Single edits to a minibinder for a bacterial pyridoxamine 5'-phosphate oxidase domain

The target is a pyridoxamine 5'-phosphate oxidase N-terminal domain-containing protein from Bacteria.

Target sequence: MTNNLSEIKLLLATKERPVAFLATVDNQGRPRVRPLNLMITPRGFYLATSRKSRKVAEVQNNSAVELVTLFPTEAGTGYLRLAGRAQEVKGEEKRHAVEETHYPVEVYWTGVEDPDLAVFRVDLERVEYIRPGEDDPLDVTPGFTEP
Starting binder, the first parent: NHRRLRELRRRAKAAKKRFRKIAAQLAAAMGMTALARSIAGSTTDDLEILMMRMDYLLSMDYDTPEQRRLFDQAVETMKEIMSLQRQIDAVEAQ

Folding the sequences together gives this model.
């Protein structure tokens, strides 16, 4: 029988720098969405962005976020939806997230220690998977939130 | 500092315009004709939007020497924009 977690990990590994679409809530309670690179590590999912960006101000006011990443395959396009809360990480965790994913900080910042580089961990509350070629969403949360 | 700040902002605006042109050329080289036209018609200088566009370019694979050259030019131009922005921020903090 198919192991959903293993299947999802294989799909995520098909791209070095997958894009995800990050949804945030603004100060008027309206949704905002934009693309960014999804940083995938053994410890979880991270995001890197400018501290001065509107999305950081939005997350600081309301940490609720959702991301979706797509799995385009011959069988059809699947999805992974990650819902949770964005928490800024600093110090060693920040450095490890950047290094392990080879996130190209030098494109935007002077280095990992640049004060304008903000890195967030997504503390997952719900994970939903739509397998490529199928229509039924699967709640795969236990596979991503268990120790 | 007003004169310095105006000069830095002018250089940043020019670099942003070059970035939009390079990104449009790259999209065209990848066969993404609709995206290329959309970028070419854009006049945005909003740094957050340009950085989101660069994030998208960073997520793609490039197969030809022309695509790789244009991607490298986009990266170098974004570095220039960010360097100018840091200088602007430094002058404003004085």
């Amino acid at each position: 029988m198919t192991n959903n977690l293993s299947e999802i990990k294989l799909l995520l590994a098909t791209k070095e720098r997958p894009v995800a679409f990050l949804a945030t809530v603004d100060n008027q309670g309206r949704p905002r969405v934009r693309p960014l690179n999804l940083m995938i590590t053994p410890r979880g999912f991270y995001l890197a962005t400018s501290r001065k960006s509107r999305k950081v101000a939005e997350v600081q006011n309301n940490s609720a976020v959702e991301l979706v990443t797509l799995f385009p395959t011959e069988a059809g396009t699947g999805y992974l939806r990650l819902a949770g809360r964005a928490q800024e990480v600093k110090g060693e965790e920040k450095r490890h997230a950047v290094e392990e994913t080879h996130y190209p900080v030098e494109v935007y910042w002077t280095g990992v220690e640049d004060p304008d580089l903000a890195v967030f961990r997504v503390d997952l509350e719900r994970v939903e998977y739509i397998r490529p070629g199928e229509d039924d969403p699967l709640d795969v949360t236990p596979g991503f939130t268990e120790p | 500092n007003h004169r310095r700040l105006r000069e830095l902002r002018r250089r940043a605006k020019a670099a942003k315009k070059r970035f939009r042109k390079i990104a449009a050329q790259l999209a065209a080289a990848m066969g993404m004709t609709a995206l290329a036209r959309s970028i070419a018609g854009s006049t945005t200088d909003d740094l957050e939007i340009l950085m989101m566009r660069m994030d998208y370019l960073l997520s793609m694979d490039y197969d030809t020497p022309e695509q790789r050259r244009l991607f490298d030019q986009a990266v170098e131009t974004m570095k220039e924009i960010m360097s100018l922005q840091r200088q602007i921020d430094a002058v404003e903090a004085q």

Every structure and every outcome below is computed by a model; nothing here is measured in a laboratory.

Step 1. Position 56 of the binder lies on helix 3 and holds a tyrosine. What happens when the edit Y56L replaces it with leucine?

Result: Y56L is predicted to boost binding, so it is kept and the edited design becomes the parent. Tyr56 has no steady contact with the target in the model. Leu56 packs against the target's Val19 and Pro35, and the neighboring binder residue Asp55 also comes to rest on the target's Asn37. A likely reason is that a greasy, non-aromatic side chain suits these two nonpolar residues.

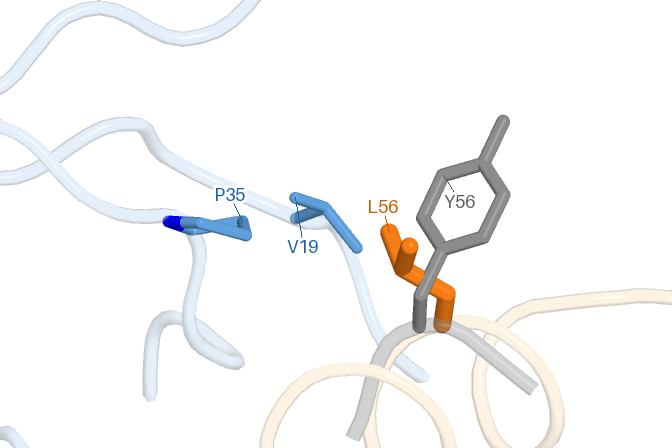
Close-up of Y56L, with the old side chain in gray, the new one in orange and the target's Val19 and Pro35 in blue. These views use one predicted model apiece and draw its polar contacts as dashes; the description keeps to bonds found in a majority of the models.

Step 2. Earlier on the same helix, the binder has Ile49. What does a negative charge do there, with the edit I49E?

Result: Predicted binding is stronger, and Glu49 is carried forward in the new parent. Ile49 makes no steady contact with the target, whereas Glu49 forms a salt bridge with the target's Arg54. Elsewhere, the binder's Met51 gains packing on the target's Ser50, while Asp55 gives up its packing on Asn37. The attraction between opposite charges probably accounts for much of the gain.

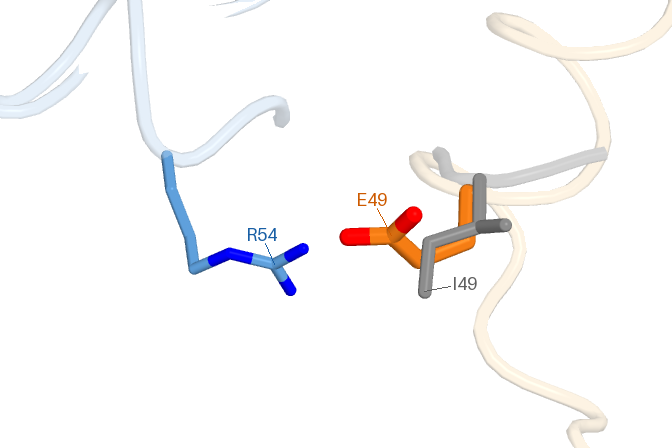
Close-up of I49E, with the target's Arg54 drawn.

Step 3. Asp55, on helix 3, hydrogen-bonds to the target through both its backbone and its side chain. Could a large aromatic residue do better in its place, as in D55Y?

Result: D55Y is expected to reduce affinity by a large margin, so the parent stays as it is. In the parent, the backbone of Asp55 hydrogen-bonds to the target's Asn37 and Tyr108, and its side chain hydrogen-bonds to Tyr108. Tyr55 keeps only the backbone bond to Asn37, though it packs on Leu36, Asn37 and Tyr108. The binder's Asp46 also loses its salt bridge with Arg54, and Glu48 loses its packing on Arg54 and its hydrogen bond to that residue's backbone. The bulk of tyrosine may disturb the surrounding contacts, so that added packing does not make up for what is lost.

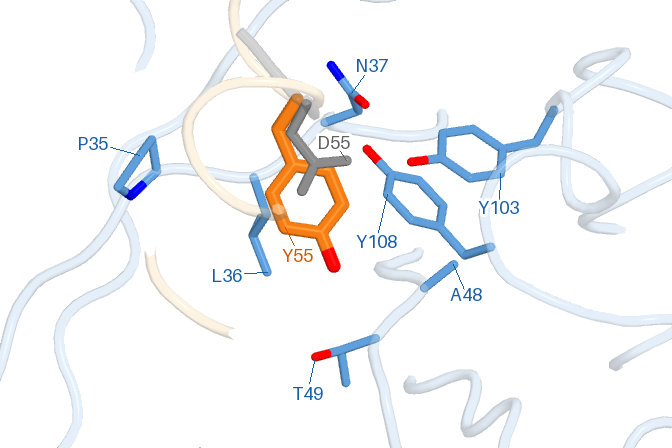
Close-up of D55Y, with the target's Pro35, Leu36, Asn37, Ala48, Thr49, Tyr103 and Tyr108 drawn.

Step 4. Position 56 now holds leucine. Does a bigger, aromatic side chain fill the same place better, with L56F?

Result: The phenylalanine version ranks lower than the parent in the predictions, and Leu56 remains. The listed contacts do not show why: both Leu56 and Phe56 pack on the target's Val19 and Pro35. Perhaps the aromatic ring is simply less well suited to this spot than leucine's smaller side chain.

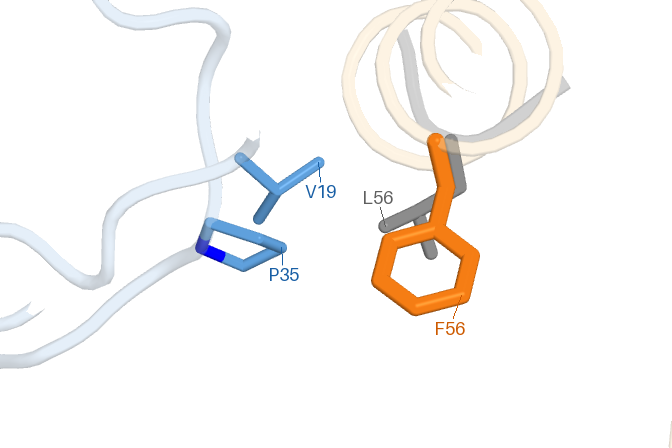
Close-up of L56F, with the target's Val19 and Pro35 drawn.

Step 5. Phenylalanine resembles tyrosine but lacks the hydroxyl group. How does it fare at position 55, with D55F?

Result: Predicted binding is much weaker, and Asp55 stays in the parent. Phe55 keeps a backbone hydrogen bond to the target's Tyr108 and packs on that residue. The backbone bond to Asn37 is gone, and so is the side-chain bond to Tyr108. Phenylalanine's side chain has no polar group with which to replace that second bond, which probably contributes to the drop.

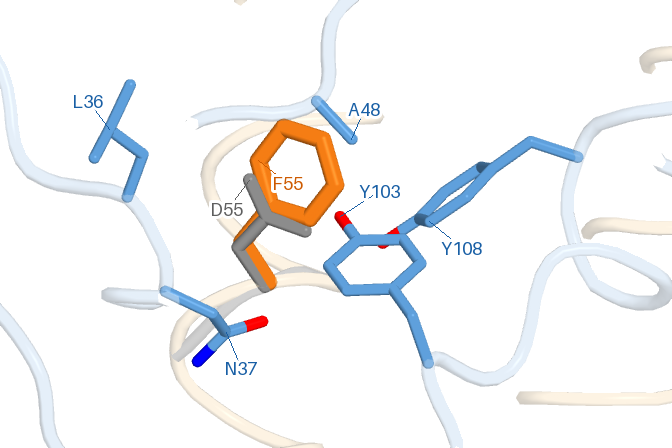
Close-up of D55F, with the target's Leu36, Asn37, Ala48, Tyr103 and Tyr108 drawn.

Step 6. Met52 sits on helix 3 and packs on the target's Pro35. What if this greasy residue becomes acidic, with M52E?

Result: M52E is predicted to improve binding, and Glu52 joins Leu56 and Glu49 in the parent. The new side chain leaves Pro35, packs on the target's Arg34 and Lys55, and forms a salt bridge with Lys55. Asp55 gains packing on Tyr108, while Leu56 loses its packing on Pro35. With two basic residues close by, an acid is plausibly a better match than methionine.

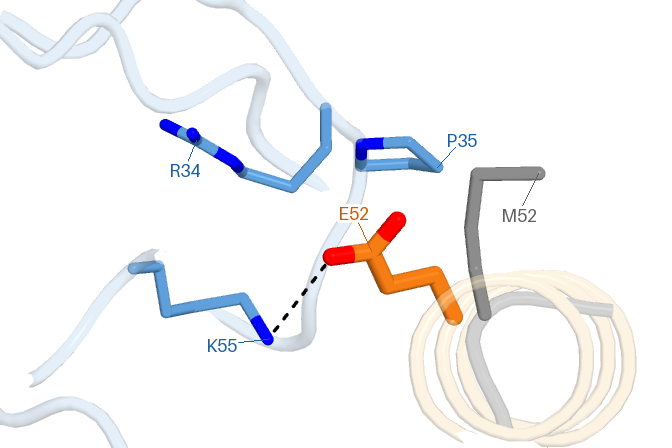
Close-up of M52E, with the target's Arg34, Pro35 and Lys55 drawn.

Step 7. Glu48, near the start of helix 3, touches the target's Ser53, Arg54 and Lys55. Can a purely greasy side chain take over, with E48I?

Result: Predicted binding is sharply reduced, and the parent keeps Glu48. That glutamate forms salt bridges with Arg54 and Lys55, and its side chain also hydrogen-bonds to the backbone of both. Ile48 has no steady contact with the target, and the whole binder is placed differently in the model. Isoleucine has neither charge nor hydrogen-bonding groups in its side chain, so it cannot stand in for these interactions.

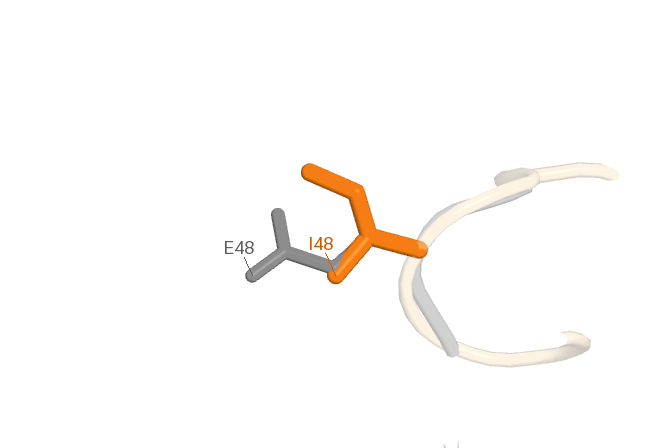
Close-up of E48I, with the old binder laid onto the new pose and no target residue close enough to be drawn.

Step 8. Aspartate carries the same charge as glutamate on a shorter side chain. Is that enough at position 48, with E48D?

Result: Predicted binding is essentially unchanged, and the parent is not replaced. Asp48 still packs on the target's Ser53 and Arg54, forms a salt bridge with Arg54 and hydrogen-bonds to its backbone. What disappears is the set of contacts with Lys55, perhaps because the side chain is shorter. Keeping the negative charge seems to preserve most of what this position offers.

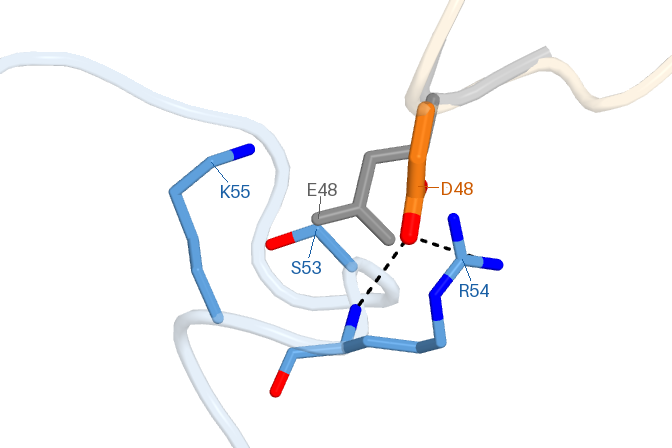
Close-up of E48D, with the target's Ser53, Arg54 and Lys55 drawn.

Step 9. Serine is small and polar but uncharged. What does it do at position 48, with E48S?

Result: E48S ranks far lower than the parent in the predictions, and Glu48 stays. Ser48 makes only marginal contact with the target's Ser53, and every interaction with Arg54 and Lys55 is missing. Leu56 loses its packing on Val19 as well. Being polar does not appear to be sufficient here; the missing charge is the likeliest reason.

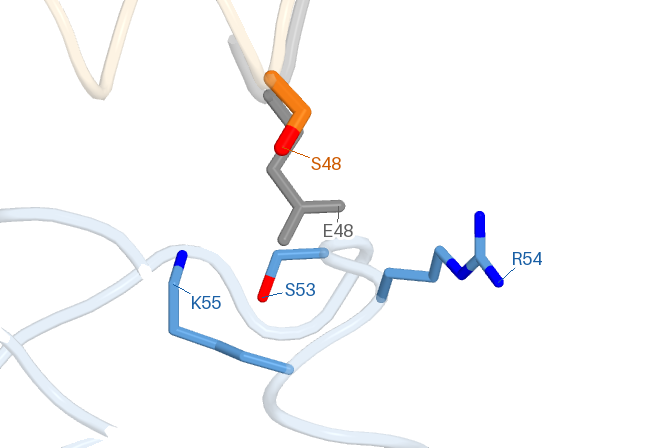
Close-up of E48S, with the target's Ser53, Arg54 and Lys55 drawn.

Step 10. In the current parent, Leu56 packs on the target's Val19. Would methionine, flexible and also greasy, change anything, with L56M?

Result: Predicted affinity stays about where it is, so Leu56 is retained. Met56 packs on Pro35 instead of Val19, and Asp55 loses its packing on Tyr108. One nonpolar contact replaces another, which fits the lack of a clear change.

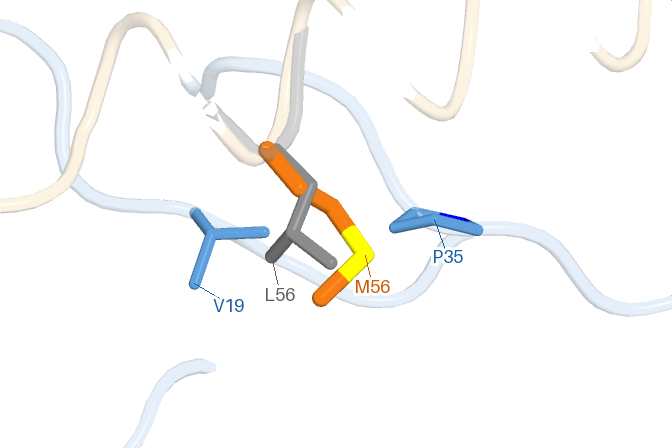
Close-up of L56M, with the target's Val19 and Pro35 drawn.

Step 11. Glutamine is nearly the same size as glutamate but has no charge. Does position 52 notice the difference, with E52Q?

Result: E52Q is predicted to diminish binding strongly, and Glu52 remains in the parent. Gln52 has no steady contact with the target: the salt bridge with Lys55 and the packing on Arg34 and Lys55 are all gone. Further along the helix, Met54 no longer packs on Val107, and Asp55 loses both its hydrogen bond to Tyr103 and its packing on Tyr108. Since size hardly changes, the loss of charge is the natural suspect.

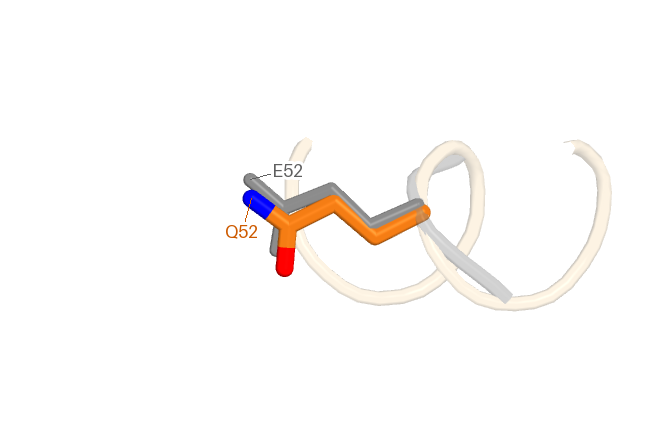
Close-up of E52Q, with the old binder laid onto the new pose and no target residue close enough to be drawn.

Step 12. Isoleucine has the same atoms as leucine, branched differently. How does it compare at position 56, with L56I?

Result: No clear difference is predicted, and the parent keeps Leu56. Ile56 packs on the target's Pro35 rather than Val19, and the packing of Asp55 on Tyr108 is lost. The two side chains are alike in size and greasiness, which may be why neither is favored.

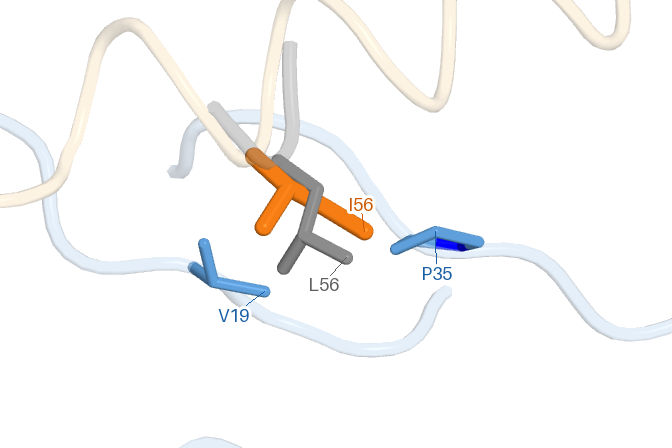
Close-up of L56I, with the target's Val19 and Pro35 drawn.

Step 13. The parent now carries Glu52, and Asp55 also hydrogen-bonds to the target's Tyr103. Does D55Y behave differently in this setting?

Result: Predicted binding is again far weaker, and Asp55 is kept. This time Tyr55 has no steady contact with the target, and the binder settles in a different pose. The backbone bonds to Asn37 and Tyr108 and the side-chain bonds to Tyr103 and Tyr108 all vanish. A bulky aromatic residue seems a poor substitute for the small acid here too.

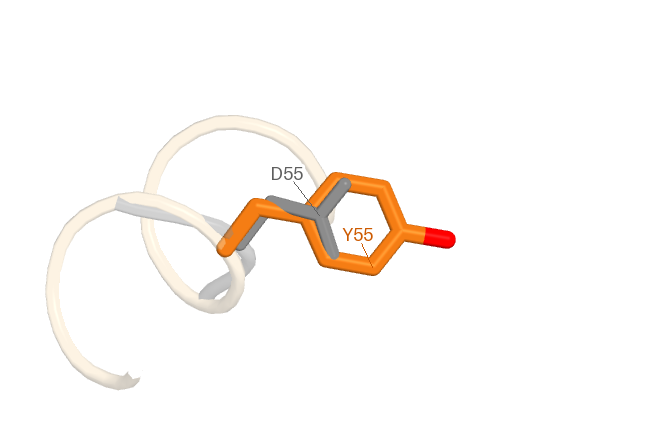
Close-up of D55Y in the later parent, with the old binder laid onto the new pose and no target residue close enough to be drawn.

Step 14. Glu49 now lies only at the edge of contact with the target's Arg54. What does the shorter acid do, with E49D?

Result: The two versions rank about level in the predictions, and Glu49 stays. Asp49 does form a salt bridge with Arg54. At the same time, Leu56 shifts its packing from Val19 to Pro35, and Asp55 loses its packing on Tyr108. These changes may offset one another, and both acids carry the same charge.

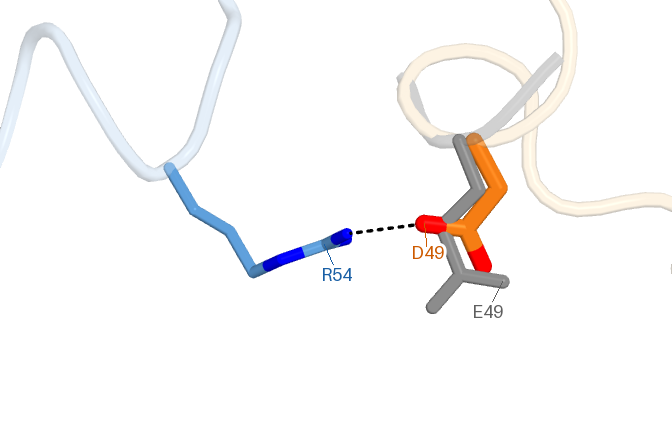
Close-up of E49D, with the target's Arg54 drawn.

Step 15. Ser59, toward the end of helix 3, packs on the target's Val19. What does one extra methyl group add, with S59T?

Result: Predicted binding is unchanged, and Ser59 remains. Thr59 packs on Pro18, Val19 and Asn37, and its backbone hydrogen-bonds to Lys15. Glu52 gains a salt bridge with Arg34, and Leu56 moves from Val19 to Pro35. The contacts look richer, yet they do not explain why the ranking fails to rise.

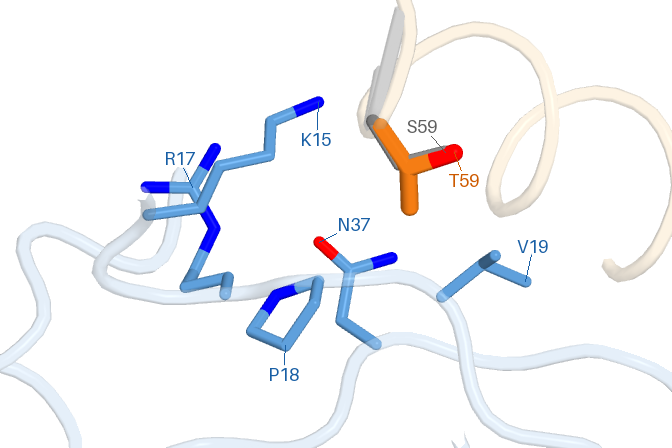
Close-up of S59T, with the target's Lys15, Arg17, Pro18, Val19 and Asn37 drawn.

The best design overall is therefore the parent that emerges from step 6, carrying Y56L, I49E and M52E. It ranks far above the starting binder in the predictions.

Final binder: NHRRLRELRRRAKAAKKRFRKIAAQLAAAMGMTALARSIAGSTTDDLEELMERMDLLLSMDYDTPEQRRLFDQAVETMKEIMSLQRQIDAVEAQ

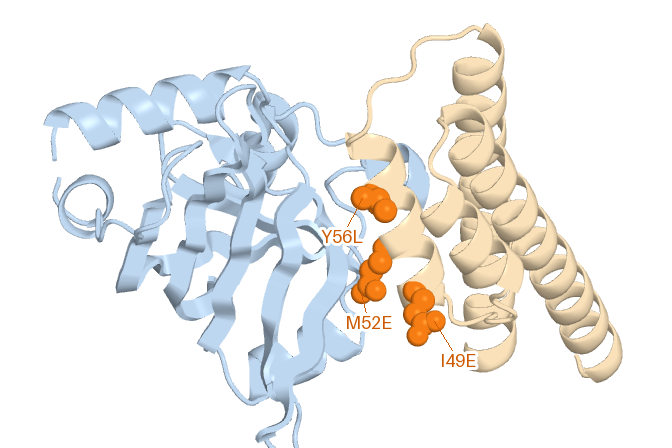
The whole final complex, with the target in pale blue, the binder in pale orange and the side chains that differ from the start as orange spheres.

What does this target want from a binder? Above all, the predictions favor negative charge facing its basic stretch, Arg34, Arg54 and Lys55. Position 48 needs an acid: glutamate and aspartate rank alike, while isoleucine and serine fall far behind. Position 52 favors glutamate over methionine, and strongly over uncharged glutamine. At position 49 either acid serves, and glutamate outranks isoleucine, although its contact with Arg54 is not steady in every model.

Position 55 favors aspartate, which bonds to the target around Asn37, Tyr103 and Tyr108. Tyrosine and phenylalanine both cost a great deal there, so large aromatic residues are best avoided. Position 56 favors a medium-sized greasy side chain beside Val19 and Pro35: leucine, methionine and isoleucine rank alike, while leucine outranks both tyrosine and phenylalanine. Position 59 accepts serine or threonine.

The rest of the interface is untested, so its value is only inferred from the model. Met51, Met54, Leu58, Met78 and Met82 of the binder give Tyr108 a greasy surround, Arg86 hydrogen-bonds to that residue's backbone, and Asp46 and Asp89 pair with the target's Arg54 and Lys52. Keeping these while protecting the acids on helix 3 is the course the predictions favor.